# Fitting an antibody to a BspA family surface protein

The surface this antibody covers is a patch of loops where tyrosines and small glycines lie among charged side chains. It belongs to a bacterial BspA family leucine-rich repeat surface protein.

Target sequence: MGGMFDGASAFNQDISNWNVSSVTDMGGMFYRASDFNQDISGWNVVNVTEMGSMFYRASSFNQDLSNWNVSSVSSCSDFSTYSGITNTPLPTFTNCSP

The binder is an Fv whose heavy chain (HC) and light chain (LC) are each numbered sequentially.

Starting design: VH: QVQLQESGPGLVKPSETLSLTCTVSGFFGSFSYWHWVRQAPGKGLEWLGVISRRGSTYYNTPFTSRLTISVDTSKNQFSLKLSSVTAADTAVYYCARGTFEILDHWGQGTLVTVSS VL: EIVLTQSPDFQSVTPKEKVTITCRASQSISNFLHWYQQKPDQSPKLLIKHVSTSLSGIPSRFSGSGSGTDFTLTINSLEAEDAATYYCQQILSTPFTFGQGTKLEIK

Modelled complex:
Amino acid sequence: MGGMFDGASAFNQDISNWNVSSVTDMGGMFYRASDFNQDISGWNVVNVTEMGSMFYRASSFNQDLSNWNVSSVSSCSDFSTYSGITNTPLPTFTNCSP
Amino acid sequence: QVQLQESGPGLVKPSETLSLTCTVSGFFGSFSYWHWVRQAPGKGLEWLGVISRRGSTYYNTPFTSRLTISVDTSKNQFSLKLSSVTAADTAVYYCARGTFEILDHWGQGTLVTVSS
Amino acid sequence: EIVLTQSPDFQSVTPKEKVTITCRASQSISNFLHWYQQKPDQSPKLLIKHVSTSLSGIPSRFSGSGSGTDFTLTINSLEAEDAATYYCQQILSTPFTFGQGTKLEIK
Repeated sequence: MGGMFDGASAFNQDISNWNVSSVTDMGGMFYRASDFNQDISGWNVVNVTEMGSMFYRASSFNQDLSNWNVSSVSSCSDFSTYSGITNTPLPTFTNCSP
Repeated sequence: QVQLQESGPGLVKPSETLSLTCTVSGFFGSFSYWHWVRQAPGKGLEWLGVISRRGSTYYNTPFTSRLTISVDTSKNQFSLKLSSVTAADTAVYYCARGTFEILDHWGQGTLVTVSS
Repeated sequence: EIVLTQSPDFQSVTPKEKVTITCRASQSISNFLHWYQQKPDQSPKLLIKHVSTSLSGIPSRFSGSGSGTDFTLTINSLEAEDAATYYCQQILSTPFTFGQGTKLEIK
């Protein structure tokens, strides 16, 4: 799923019911997805290893992802840089620096 | 560790096409952008363009008619072709990897001289 | 096209001095600016991203500041190994133009 909605500035479909439990790569998934703000806090991301730039410049995105199990994530630089996540807690990354 | 190595002819005749390949060893992630940057002897850096893994390209304006950047994901390679070269195209050519906006891994560079 | 103008073009510096390099953009680029270091005969190295975020392994003596059109790279207590050419790059929009460079040499 890396880069799946990269540059999709009008995308804001409800994808909360997606089963992502087998996904390993979400790097750049919402890179520059400026309208996206759906509640994906219920996603099971336990197997994801790549989250670098996942919400970079996702300027409307403001969902609380602090309950995500990101223990397998080894790459997360710029996870939420310039996103709408300004006052909500990030996931607890232990193997990389967001 | 990602390593990048430029390869191709070091000498190209005027009016011909400069052709370079960047070979990536190590990780070739699904969300990666590949840049070309050049530096004429004694001069500054000039950004040439970028390509996504899916083949979307962005070129610096003066090069839009002469520059082609392509990617072969099965070979972990991306390439540059610059047509109709002149002496002004003599430079060290760098490939770099990163995001669309960040160039965090650079090759060693290769000098291409345009001369008869 | 967004033009970046660095100042100075060249500076001869003494170890342990504080060194300041400026980069001015022809239009506002918010915080979309990077700094690169290029030592003689080497590839450029990304030093600082997004104005002020240092990359892993970059000495703490390097810092960046600014926003909008005016940006600064500061080296607090210069070391001999910092002799290099420094480039700013804007990444607001393509083409991702570089400044002309600032060369630092040790006296």

All structures and binding effects here are computed, not measured. Each round applies script-chosen replacements to the working design, the best so far.

## Round 1

What happens to binding with HC I102->L and LC F32->I?

Predicted binding stays put, and neither replacement is kept. LC I32 retains the phenylalanine's packing against target Y82 but not R57, while HC 102 still just grazes target D78. A new backbone hydrogen bond from LC I91 to target R57 may compensate.

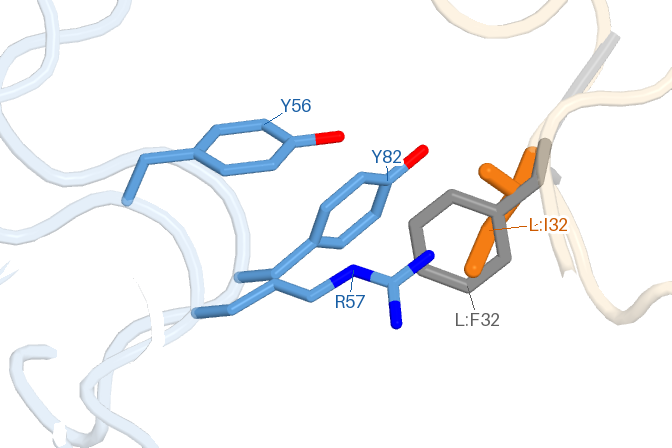
LC F32->I, old side chain gray and new orange, with target Y56, R57 and Y82 in blue. These views use one predicted model apiece and draw its polar contacts as dashes; a bond that most other predictions lack is treated as absent in the text.

## Round 2

How does HC F100->I with HC I102->H stack up against the working design?

Behind it, by prediction. HC F100 lay against target Y31 and R32, and HC I102 skimmed target D78. Losing the ring may matter, but the variant cannot be placed reliably enough to tell.

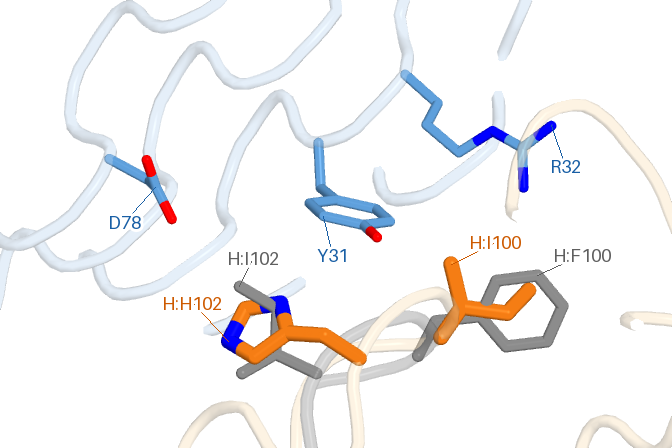
HC F100->I and I102->H with target Y31, R32 and D78.

## Round 3

Following HC F100->P, LC N31->A and LC F32->Y, how does the binder compare?

It is predicted to bind better and becomes the working design. Proline keeps target Y31 and trades R32 for Y56, while neighbouring HC E101 gains a hydrogen bond to target Y31, perhaps because proline stiffens their loop. LC 31, once marginal, now hydrogen-bonds target Y82 through its backbone, and LC Y32 preserves packing against target R57 and Y82. No replacement earns the credit alone.

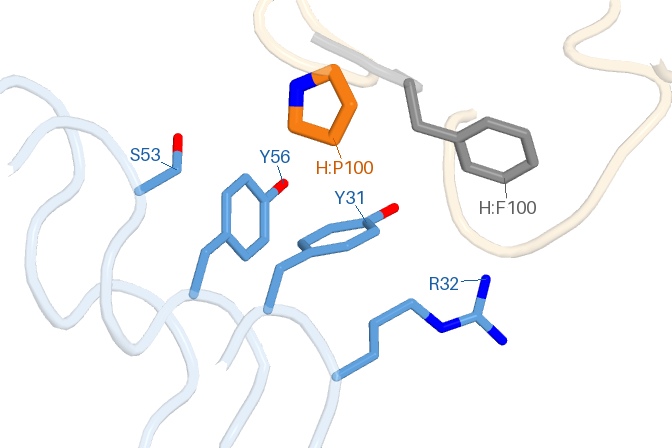
HC F100->P with target Y31, R32, S53 and Y56.

## Round 4

Do LC Y32->V and LC L92->Q make the binder stick better?

No, predicted binding is far worse, with no dependable pose. Valine probably cannot span target R57 and Y82 as tyrosine did, and LC L92's backbone bond to R57 may suffer. Isoleucine was tolerated at LC 32, so ring loss alone is an incomplete explanation.

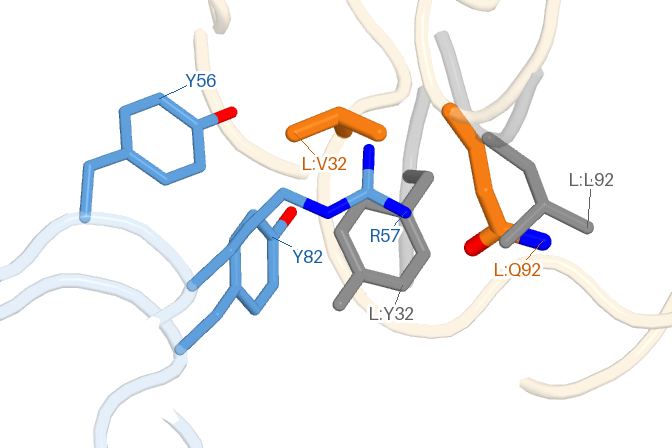
LC Y32->V and L92->Q, overlaid on the earlier pose, with target Y56, R57 and Y82.

## Round 5

Is HC P100->Y with LC Y32->F and LC L92->E an improvement?

No, it is a predicted step backward. HC Y100 leaves target Y56 for R32, resembling the original phenylalanine. LC F32 packs as before, but LC A31 loses its bond to target Y82. LC E92 adds a salt bridge to target R57, apparently too little compensation.

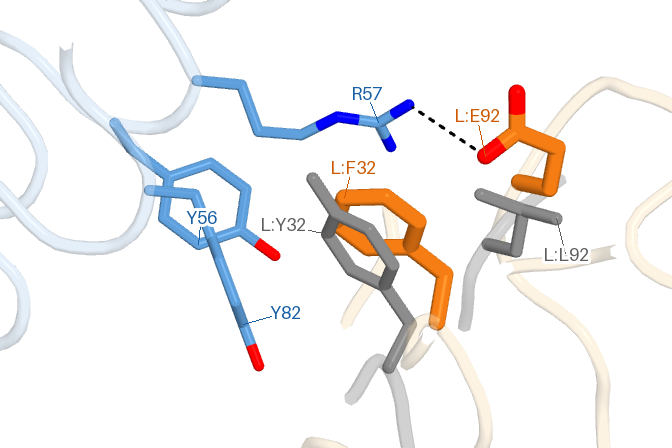
LC Y32->F and L92->E with target Y56, R57 and Y82.

## Round 6

Would HC R54->S with LC I91->K make binding worse or better?

Far worse in the prediction, which finds no settled arrangement. HC R54 only brushed target G2, whereas LC I91's backbone bonded to target R57. A lysine there may repel that arginine.

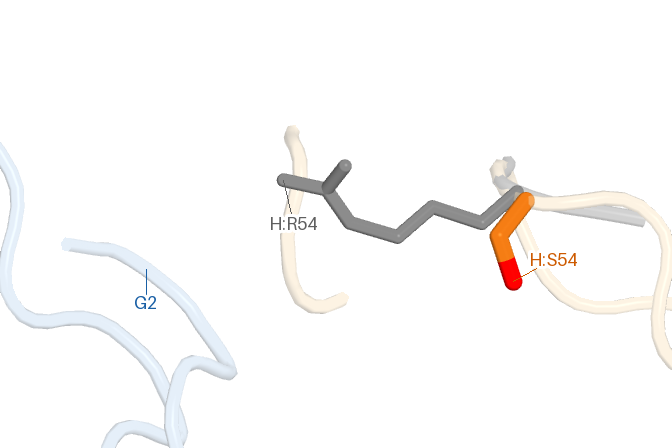
HC R54->S, overlaid on the earlier pose, with target G2.

## Round 7

What do LC H50->Y and LC L92->N do to binding?

Predicted binding drops sharply, and the pose is uncertain. LC H50 nestled among target Y56, D78, T81 and Y82, hydrogen-bonding D78 and Y82, and tyrosine may be too long there. LC L92's backbone bond to target R57 is also at risk.

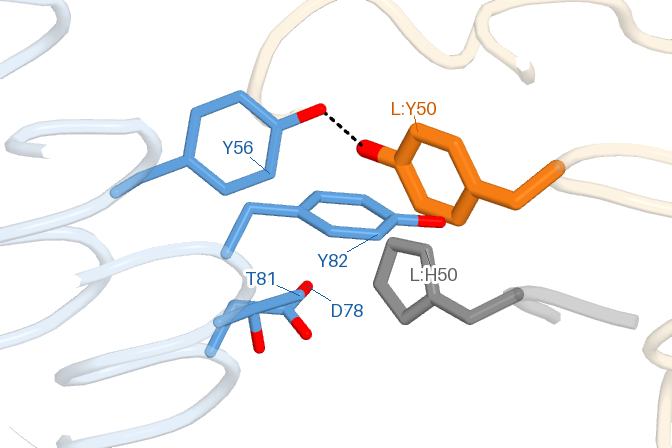
LC H50->Y with target Y56, D78, T81 and Y82.

## Round 8

Where does HC T99->W with LC A31->D stand against the working design?

Far behind in predicted binding, without a trustworthy pose. Tryptophan may crowd the spot where threonine grazed target S53. Aspartate adds charge where alanine's backbone bonded to target Y82. Either could be responsible.

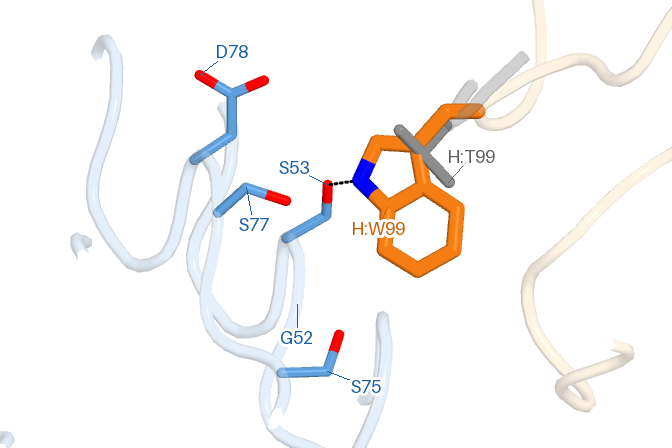
HC T99->W with target G52, S53, S77 and D78.

## Round 9

After HC W34->F and HC I102->V, how does binding compare?

It is predicted to be better, and both replacements carry forward. HC 34 has no steady target contact before or after, and HC 102 remains marginal beside target D78. HC P100 trades target Y56 for F5, and contacts with target D6 disappear. These changes do not clearly explain the gain.

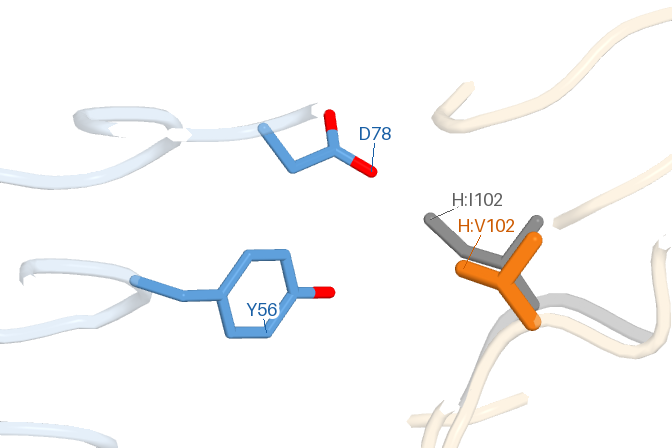
HC I102->V with target Y56 and D78.

## Round 10

Does HC R54->S with HC P100->F tighten binding?

No, modelled binding weakens. HC 54 makes no lasting contact either way. Phenylalanine exchanges target F5 for R32, and HC E101 loses its hold on target Y31, which suggests that proline helps position the glutamate.

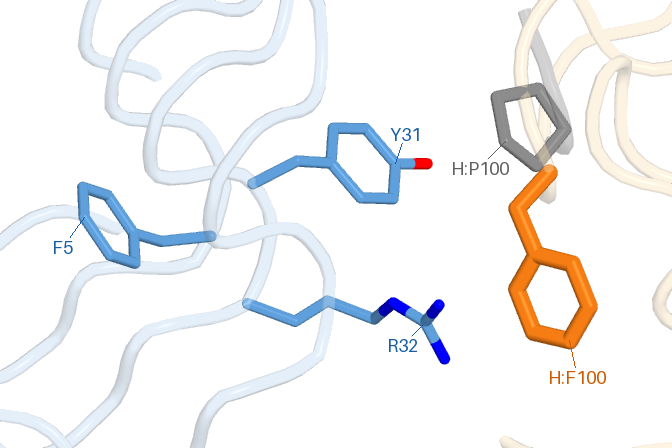
HC P100->F with target F5, Y31 and R32.

## Round 11

Do LC Y32->R and LC H50->R improve on the working design?

No, they are a large predicted step backward, with no reliable placement. The old rings lay against target Y56, R57 and Y82. Flexible arginines probably pack less well and may repel R57, despite the acidic target D78 nearby.

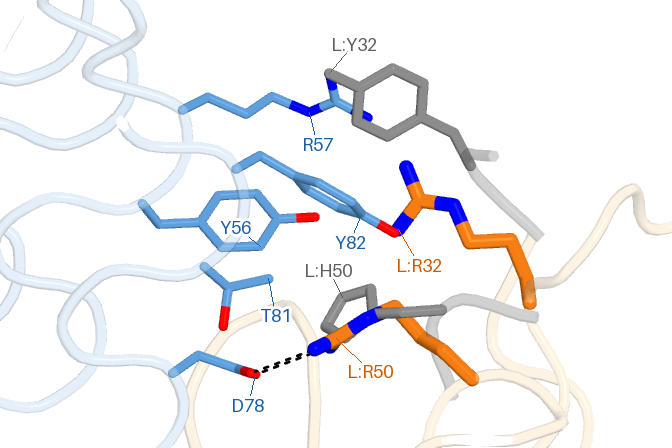
LC H50->R and Y32->R with target Y56, R57, D78 and Y82.

## Round 12

Would HC S56->D with LC S54->L help or hurt?

Neither, by prediction, so the working design stands. HC 56 loses a faint touch on target M4, and LC 54 has no steady contact with either side chain, so little seems at stake.

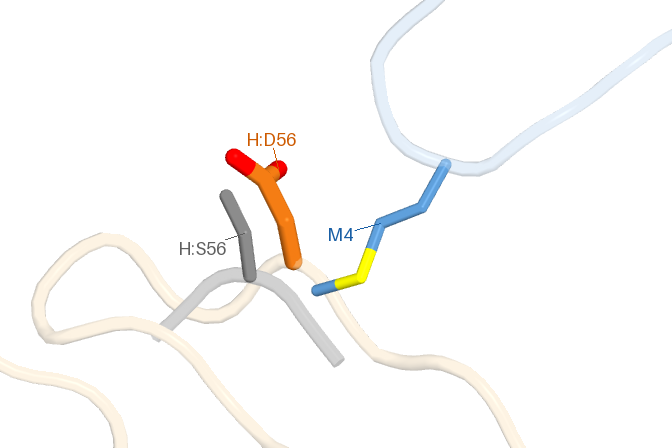
HC S56->D with target M4.

## Round 13

What happens when HC S32->T and HC Y58->V are introduced?

Predicted binding increases, and both are kept. Tyrosine packed against target M4 alone, whereas valine meets both M4 and F5, suggesting that a compact side chain suits this hydrophobic pair. HC 32 still makes no steady contact, though it could contribute indirectly.

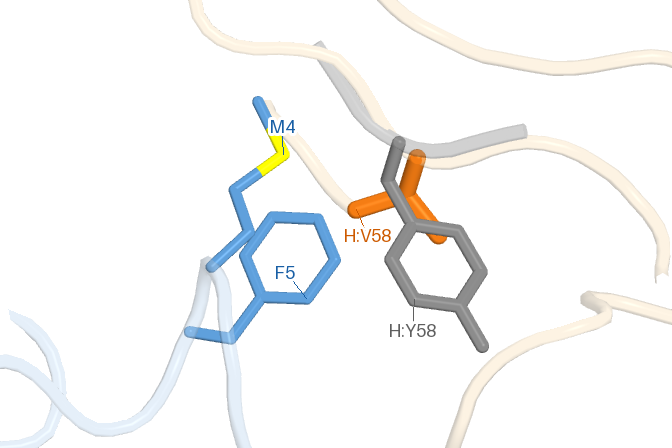
HC Y58->V with target M4 and F5.

## Round 14

How does HC F31->Y with HC V58->I measure up?

It falls far behind in predicted binding. HC Y31 stays against target G27, G28 and S53 but loses target Y31. HC I58 loses target M4 and F5, and the packing of HC Y33, V50 and P100 against that pair goes too. Both small additions may exceed the room available.

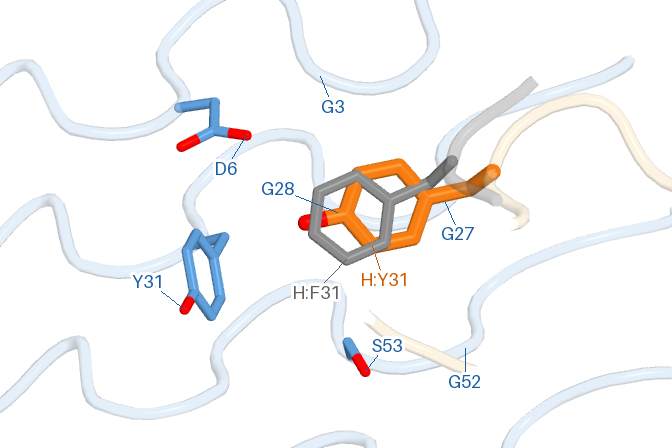
HC F31->Y with target G27, G28, Y31 and S53.

## Round 15

Following HC P100->L, HC E101->V and LC T94->V, how does the binder fare?

It is predicted to bind far worse, with no convincing pose. Valine cannot reproduce HC E101's salt bridges to target R32 and R57 or its hydrogen bonds to target Y31 and Y56. That is a likely cause, although HC P100 and LC T94 both touched target F5.

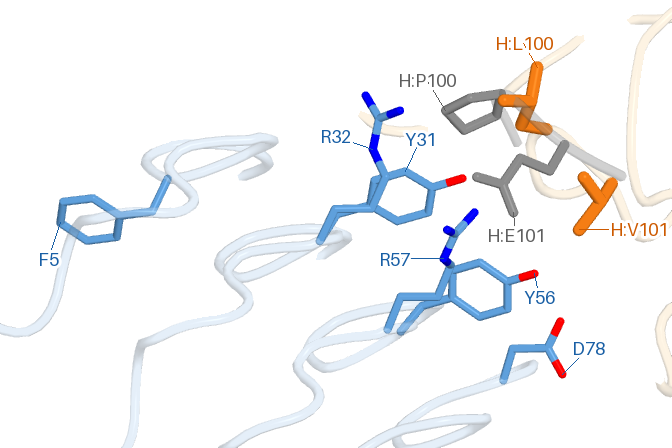
HC E101->V and P100->L with target F5, Y31, R32, Y56 and R57.

## Round 16

Do HC G29->I, HC V58->P and HC E101->D strengthen binding?

No, computed binding is much worse, and the pose shifts. The shorter aspartate keeps both tyrosine hydrogen bonds and the bridge to target R57, but loses target R32. HC P58 leaves target M4 and F5 for a backbone bond to R32. HC 29 moves from grazing target D25 to packing against E50. The new contacts apparently cannot replace the old.

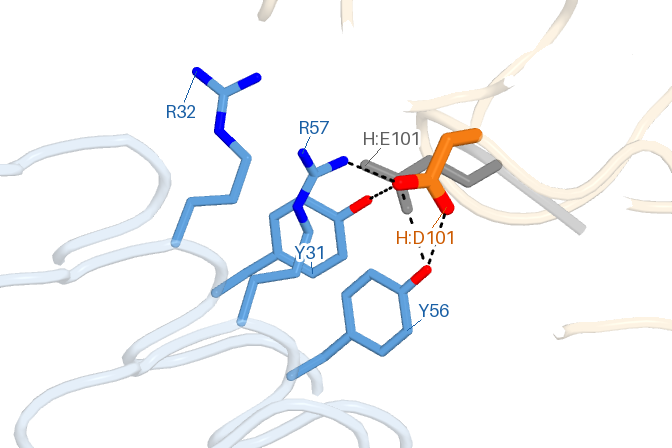
HC E101->D with target Y31, R32, Y56 and R57.

## Round 17

Is HC Y33->F with HC S56->A an advance?

No, it is predicted to be on par, and neither is kept. HC 33 still rests against target M4 and HC 56 still grazes it, so both hydroxyls appear dispensable.

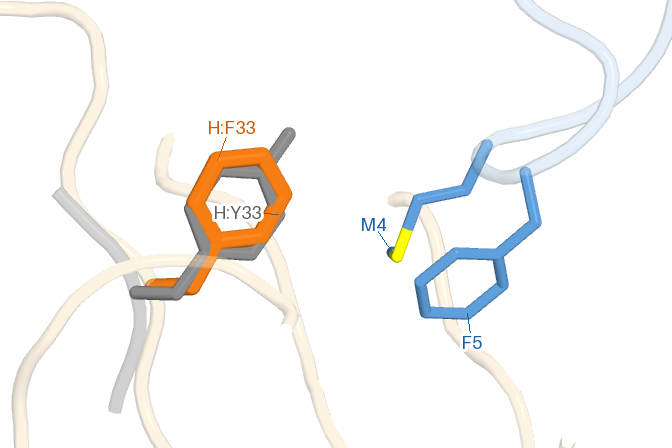
HC Y33->F with target M4 and F5.

## Round 18

Would HC F31->S, LC H50->W and LC T94->L make binding worse or better?

Far worse, the prediction says, leaving the pose unresolved. Serine probably cannot cover target G27, G28 and Y31 as phenylalanine did. Tryptophan may disrupt histidine's bonds to target Y56 and D78, and leucine adds bulk beside target F5. Their effects cannot be separated.

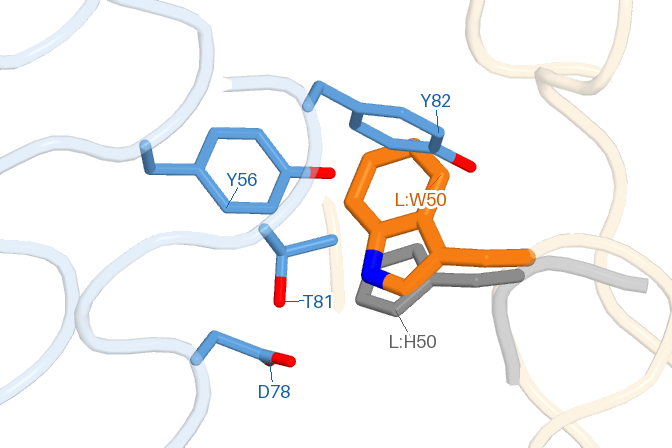
LC H50->W, overlaid on the earlier pose, with target Y56, D78, T81 and Y82.

## What this target wants

The best design comes from round 13 and carries HC S32->T, W34->F, Y58->V, F100->P and I102->V, plus LC N31->A and F32->Y. It is predicted to bind far better than the start, with moderate confidence in the modelled interface.

Final design: VH: QVQLQESGPGLVKPSETLSLTCTVSGFFGSFTYFHWVRQAPGKGLEWLGVISRRGSTVYNTPFTSRLTISVDTSKNQFSLKLSSVTAADTAVYYCARGTPEVLDHWGQGTLVTVSS VL: EIVLTQSPDFQSVTPKEKVTITCRASQSISAYLHWYQQKPDQSPKLLIKHVSTSLSGIPSRFSGSGSGTDFTLTINSLEAEDAATYYCQQILSTPFTFGQGTKLEIK

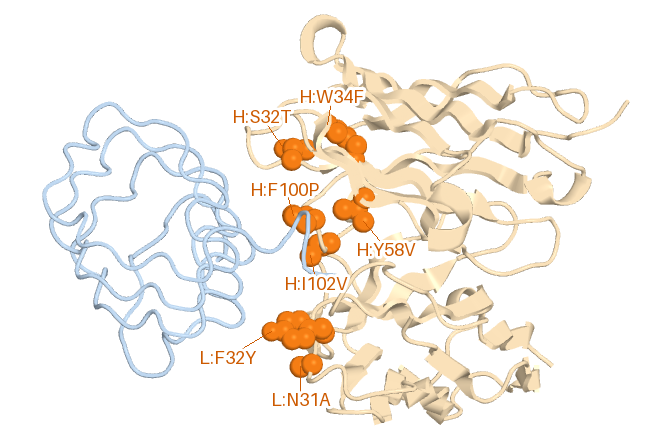
The final complex, target pale blue and binder pale orange, with side chains that differ from the start as orange spheres.

Because replacements came in groups, preferences at single positions are inferences. The predictions favor glutamate at HC 101, reaching target R32, R57, Y31 and Y56, with proline beside it at HC 100. They favor phenylalanine at HC 31 over the target's glycines, and compact valine at HC 58 against target M4 and F5, supported by a ring at HC 33.

On the light chain, they favor histidine at LC 50 by target Y56 and D78, alanine at LC 31 by target Y82, and tyrosine at LC 32 across target R57 and Y82. They disfavor new positive charge near target R57, extra bulk at LC 50 or HC 99, and shortening or neutralizing HC E101.